# Mutating a minibinder against a bacterial transcriptional regulator

The target is a bacterial transcriptional regulator: MPYKEKTIEKKYYAIGEVAAMFNVATSLIRFWETEFDIIKPKKNRKGNRQFTIDDIENVKLIYHLVKERGFTLQGAKEMLKNDSSAVKDKMDMIDSLSRVREFLQELRQQIQ

The starting minibinder is: VAARRRARAARLSPEKRRALVEGVLGLERQVEGREAYLESGGPLTERVPESYRRFQREAARFAAPLQ

This is the structural model for those sequences.
């Protein structure tokens, strides 16, 4: 039996599979698709979305900015459109301020 | 460190402790505001203002005597 081994890889993922990877609702993935230009999965003939590996990496980036770093939706959009050194500098300062905030919160709770 | 901070705070009068807590909360709000500004996605072509670095250093210095 001849194999097409160089074409045997999962090329597409269903929206439910993608949502499960990030432990989020499918509605959130659909919402991000409407808000972010970098997520544009094609639909199959039944109208179901087919996410490529590249689409999943872009979902991962959005997840990181919004869910892990706390960016607003607009902030994440701007971050994804700008050059990497300005983005890194801003993210470094946000991280520094976040650590200061956490310290102050702990201090306030400890002295109350 | 936490136990030491609690012991020092317990030596303050209720009025002085309340004022200290309110001061720390005020700094928290200022840090949150600067975080929100940077996270809002305003002009990312602008570099982080130097005043933000000064503010971060001053906020850390404010808390130092309680460590």
């Amino acid at each position: 039996m001849p194999y097409k081994e160089k074409t045997i890889e999962k090329k597409y993922y269903a929206i439910g599979e993608v949502a499960a990877m990030f432990n989020v609702a499918t509605s959130l993935i659909r919402f991000w698709e409407t808000e972010f230009d970098i997520i544009k999965p094609k639909k199959n003939r039944k109208g179901n979305r087919q996410f490529t590996i590249d689409d999943i990496e872009n979902v991962k980036l959005i997840y990181h900015l919004v869910k892990e770093r706390g960016f607003t939706l607009q902030g994440a959009k701007e971050m994804l459109k700008n050059d990497s050194s300005a983005v890194k500098d801003k993210m470094d300062m946000i991280d520094s301020l976040s650590r200061v905030r956490e310290f102050l919160q702990e201090l306030r709770q400890q002295i109350q | 460190v936490a136990a030491r901070r609690r012991a020092r705070a317990a030596r303050l009068s209720p009025e002085k402790r309340r004022a200290l807590v309110e001061g720390v909360l005020g700094l928290e709000r200022q840090v949150e505001g600067r975080e929100a500004y940077l996270e809002s996605g305003g002009p990312l072509t602008e570099r982080v203002p130097e005043s933000y670095r000064r503010f971060q250093r001053e906020a850390a210095r404010f808390a130092a005597p309680l460590q």

Every structure and outcome here is a computed prediction, untested by experiment.

## The binder's second helix and the loop after it

The binder's Gly42, in the loop after helix 2, has no steady contact with the target. Is G42D harmful or helpful to the predicted complex?

Neither; it is roughly neutral. Asp42 hydrogen-bonds to target Lys90, but through its backbone, so the new side chain seems to add little. The starting design remains the reference, the best design so far, on which each variant is built.

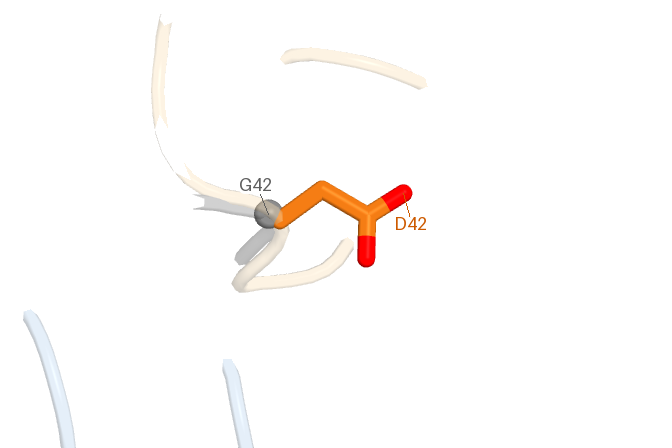
G42D, with the old side chain gray and the new one orange; target residues, blue in other close-ups, are too distant to appear. Dashes in these pictures mark polar contacts in a single prediction; only those that persist from model to model count as bonds in the text.

On helix 2, binder Leu38 rests against target Lys90, Met93 and Ile94, while the loop's Leu44 grazes target Ala86 and Lys90. Does L38K/L44N reduce predicted binding?

Yes, sharply, and the variant cannot be placed reliably on the target. Putting a charged lysine into a largely hydrophobic contact is the likely problem, although the two mutations are not tested separately.

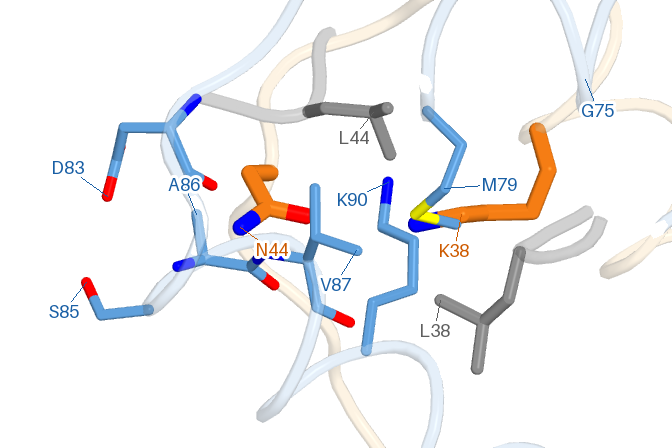
L38K/L44N laid onto the reference's pose, near target Met79, Ala86, Val87 and Lys90.

Binder Glu32, on helix 2, lies against target Arg101, and Tyr52, on helix 3, only brushes target Met93. Does E32R/Y52V weaken or strengthen the modelled grip?

It strengthens it greatly, and this variant becomes the reference. Val52 nestles against target Met93 and Leu97, while Arg32 stays beside Arg101 despite their shared charge. Binder Glu39 also gains a backbone-to-backbone hydrogen bond with target Thr72. A compact valine may suit this hydrophobic patch better than tyrosine, but the credit belongs to the pair.

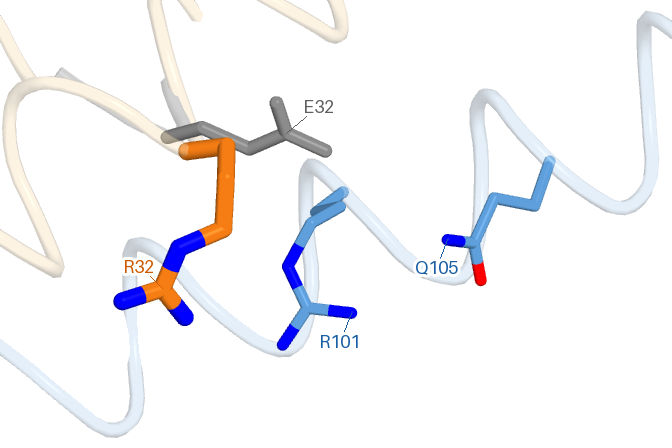
E32R beside target Arg101 and Gln105.

Further along helix 2, binder Glu35 touches target Leu97, hydrogen-bonds to Ser98 and forms a salt bridge with Arg101. Is the E35W variant predicted to bind more poorly than the reference?

Yes, far more poorly, with no dependable bound arrangement. Tryptophan is bulky and uncharged, so it probably crowds the site while giving up the salt bridge.

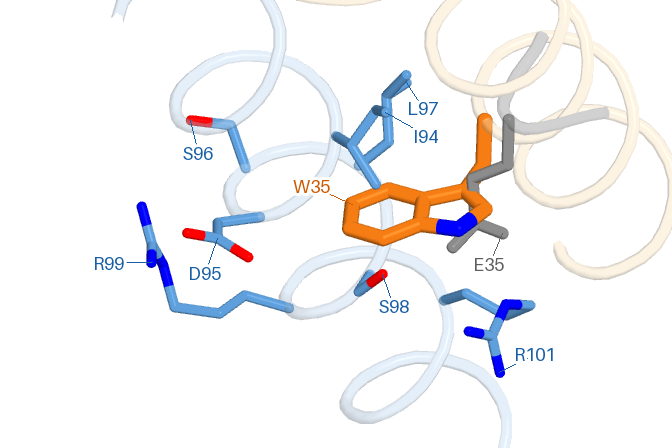
E35W laid onto the reference's pose, among target Ile94, Leu97, Ser98 and Arg101.

Back in the loop, binder Gly41 skims target Gly75, Glu78 and Lys90. Does G41Y harm or help the computed complex?

It harms it. Tyr41 makes only glancing contact with target Arg69, and although a few contacts appear elsewhere, binder Glu39 loses its backbone bond to target Thr72. The large ring may shift the loop without finding a surface to settle on.

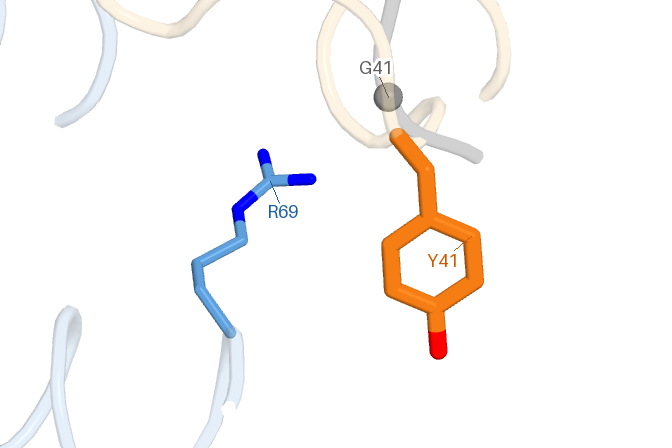
G41Y near target Arg69, with the reference binder laid onto the new pose.

In the current reference, binder Leu44 sits against target Asp89, Lys90 and Met93, while Ser51 on helix 3 has no lasting contact. Does L44I/S51D reduce expected binding?

No, it holds, and the reference stays. Ile44 retains only the Lys90 contact, and Asp51 still has no steady partner. The exact packing at position 44 appears to matter little.

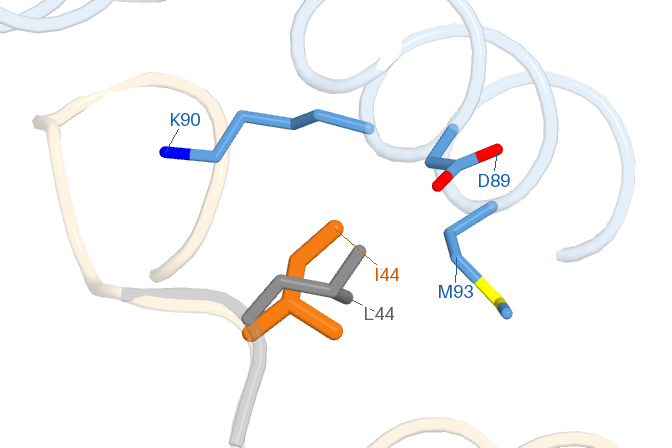
L44I with target Asp89, Lys90 and Met93.

## Along the target's last helix

At the start of binder helix 1, Ala2 touches target Gln110. Does A2L loosen or tighten the predicted hold?

It loosens it. Leu2 reaches target Phe103, Glu106 and Leu107, but the hydrogen bond to Gln110 passes from binder Arg5 to Arg6, and the distant backbone bond to target Thr72 disappears. Making room for leucine may move the whole binder, costing more than the local packing earns.

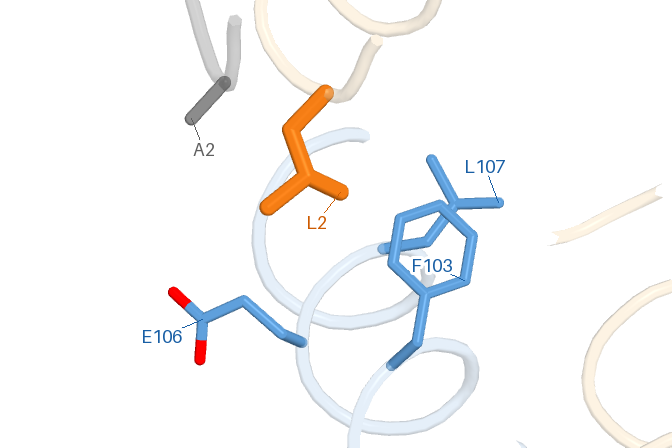
A2L with target Phe103, Glu106 and Leu107, the reference binder laid onto the new pose.

E35D keeps the charge of binder Glu35, the partner of target Leu97, Ser98 and Arg101, but shortens it by one carbon. Should we expect poorer binding than the reference's?

Yes, predicted binding is much poorer, and no trustworthy placement emerges. Charge alone seems insufficient: the carboxylate probably needs glutamate's reach to meet Ser98 and Arg101.

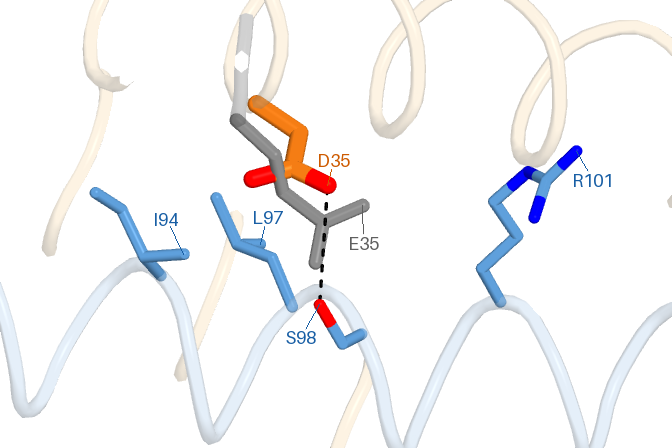
E35D with target Ile94, Leu97, Ser98 and Arg101.

Early in helix 2, binder Arg17 leans on target Ile111. Is R17E harmful or helpful to the modelled complex?

Very harmful. Glu17 still touches Ile111, so its own contact does not explain the drop. However, binder Ala2 and Arg5 lose interactions with target Gln110, and binder Ala9 leaves Ile111, suggesting that the charge reversal unsettles helix 1.

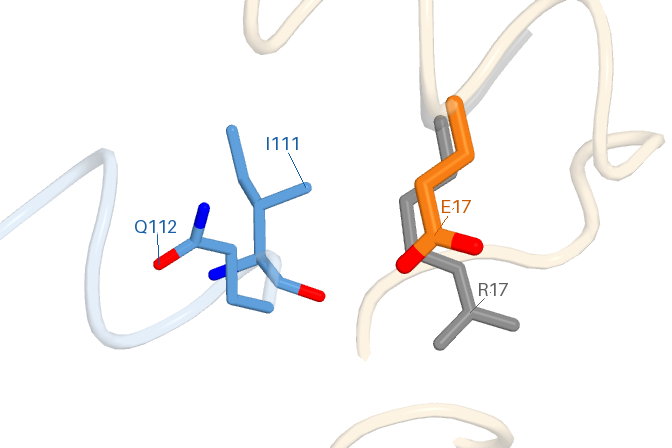
R17E beside target Ile111 and Gln112.

Binder Glu35 engages target Ser98 and Arg101, and one turn later Glu39 bonds through its backbone to target Thr72. Does E35D/E39H reduce predicted binding?

Yes, by a wide margin. Asp35 merely grazes target Ile94 and Leu97, with neither the hydrogen bond nor the salt bridge, and His39 trades the Thr72 bond for contact with Ile94. Since E35D alone is very damaging, it could explain the loss without any contribution from histidine.

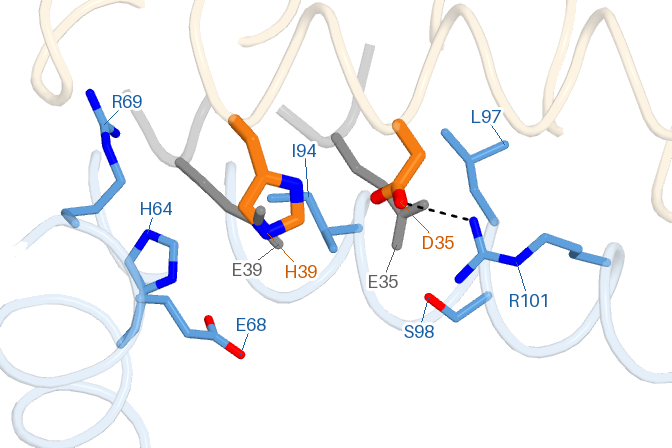
E35D/E39H with target Arg69, Ile94, Leu97, Ser98 and Arg101.

Midway along helix 2, binder Glu28 lies on target Leu104, hydrogen-bonds to Gln105 and forms a salt bridge with Arg108. Binder Gly41 only skims the surface. Does E28R/G41D fall short of the reference in computed binding?

Yes, far short. Arg28 touches target Arg101, Leu104 and Gln105 but makes neither polar interaction, and Asp41 finds no steady partner. A positive charge between two target arginines is a plausible cause, though the loop mutation may contribute.

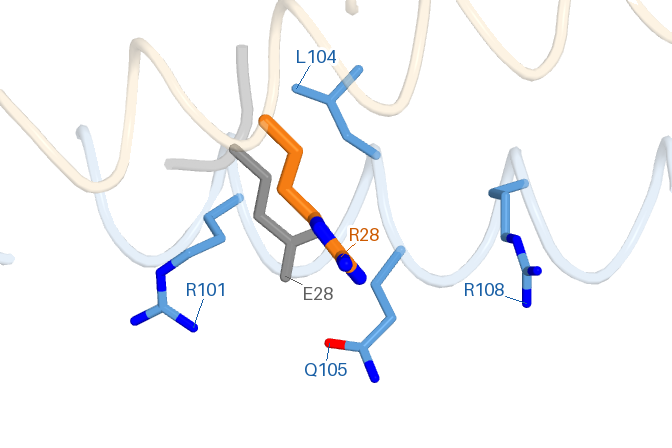
E28R among target Arg101, Leu104, Gln105 and Arg108.

At the start of helix 3, binder Val48 rests on target Met93. Does V48K weaken or strengthen the predicted grip?

Neither; it is essentially unchanged, and the mutation is not kept. Lys48 also touches Met93, presumably with its hydrocarbon stem while the charged tip stays in water.

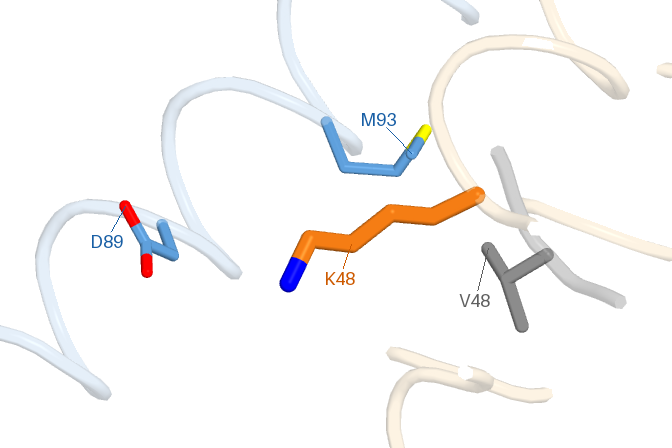
V48K beside target Asp89 and Met93.

E28N replaces binder Glu28, the partner of target Leu104, Gln105 and Arg108, with a shorter, neutral residue. Is this variant expected to bind less well than the reference?

Yes, predicted binding falls. Asn28 keeps only the Leu104 contact, which points to the value of glutamate's salt bridge and hydrogen bond. The loss is milder than with E28R/G41D, consistent with removing the charge costing less than reversing it.

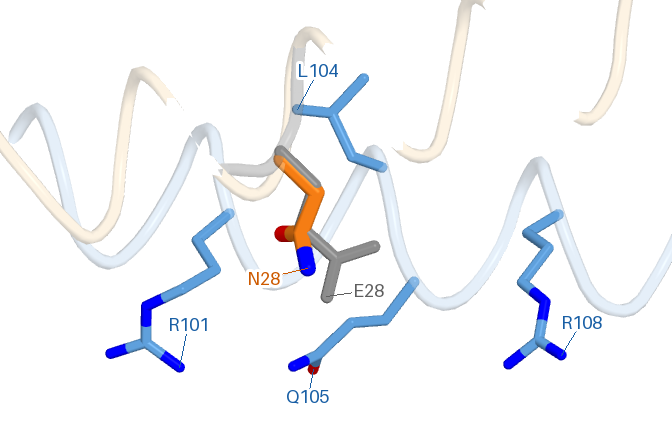
E28N among target Arg101, Leu104, Gln105 and Arg108.

## Around the far end of the binder's second helix

In the current reference, the backbone of binder Gly42 hydrogen-bonds to target Lys90. Does G42L hurt or help the predicted complex?

It hurts. Leu42 has no stable contact, and the backbone bonds to target Lys90 and Thr72 both vanish. Aspartate is tolerated here in the starting design, so glycine may not be essential; leucine may simply suit this turn less well than either.

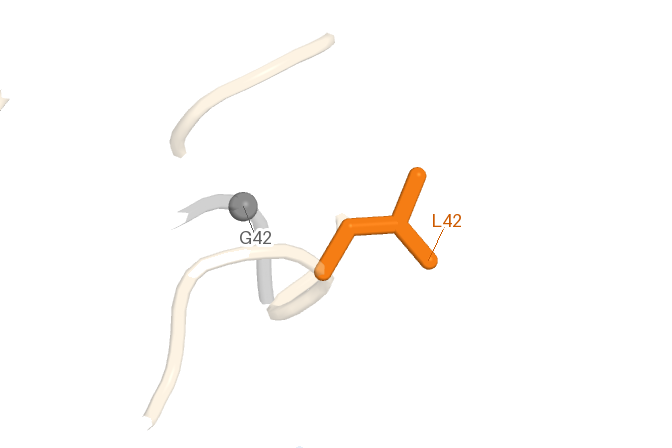
G42L, with no target residue near enough to be drawn.

Binder Val31 fits against target Leu97 and Arg101, and its neighbour Arg32 also touches Arg101. Does V31I/R32Y reduce modelled binding?

Yes, severely, leaving no reliable complex to inspect. Isoleucine's extra carbon could overfill a snug site, or the tyrosine ring could fit badly, but this variant cannot distinguish the two.

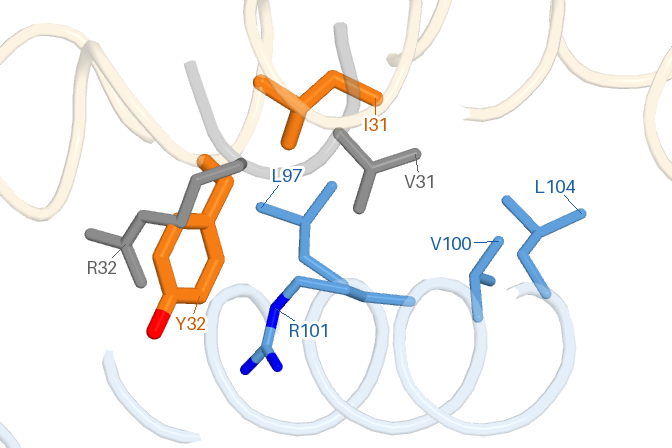
V31I/R32Y laid onto the reference's pose, with target Leu97, Val100, Arg101 and Leu104.

Binder Glu39 meets the target only through its backbone bond to Thr72. Does E39R weaken or strengthen the predicted grip?

It strengthens it greatly, making this variant the new reference. Arg39 keeps that bond, adds a hydrogen bond to the backbone of target Arg69, and lies against Gly70, Phe71 and Ile94. Arginine's long stem and hydrogen-donating tip appear to suit this site well enough to outweigh the nearby positive charge of target Arg101.

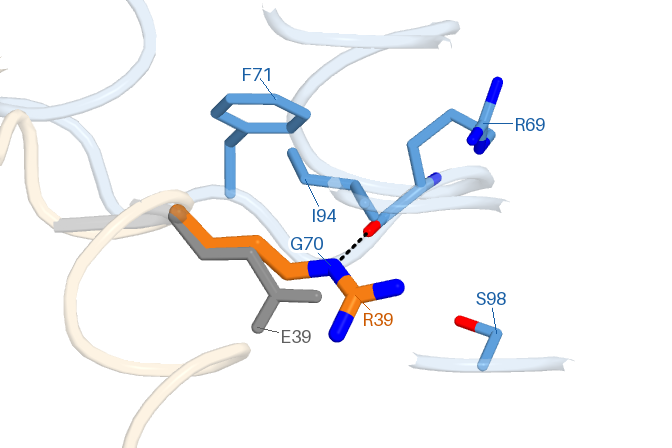
E39R with target Arg69, Gly70, Phe71, Ile94 and Ser98.

## What this target wants from a binder

The best design carries E32R/E39R/Y52V and is predicted to bind far better than the start: VAARRRARAARLSPEKRRALVEGVLGLERQVRGREAYLRSGGPLTERVPESVRRFQREAARFAAPLQ

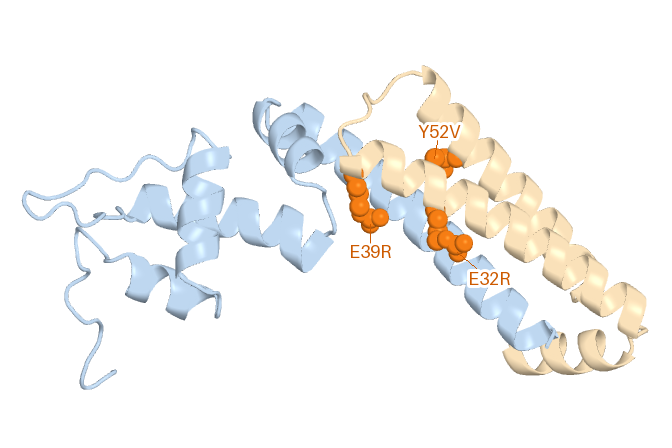
The final complex, with the target pale blue, the binder pale orange and the side chains that differ from the start as orange spheres.

The predictions favor a hydrophobic face along the target's last helix. Binder Val31, Leu38 and Val52 cover the stretch around target Met93, Ile94 and Leu97, while binder Leu20, Val21, Val24 and Leu27 cover the stretch from target Leu104 to Ile111. The evidence for valine at 31 and 52, leucine at 38 and arginine at 32 comes only from paired mutations.

Beside that face, they favor glutamates at binder positions 28 and 35, paired with target Arg108 and Arg101; at 35, even aspartate is a poor substitute. Arginine is preferred over glutamate at 17, and at 39, where it reaches the target loop around Gly70.

Binder positions 44, 48 and 51 tolerate some change. The predictions argue against removing either salt bridge, placing bulky residues at loop positions 41 and 42, swapping Ala2 for leucine and, less certainly, putting a charge at 38.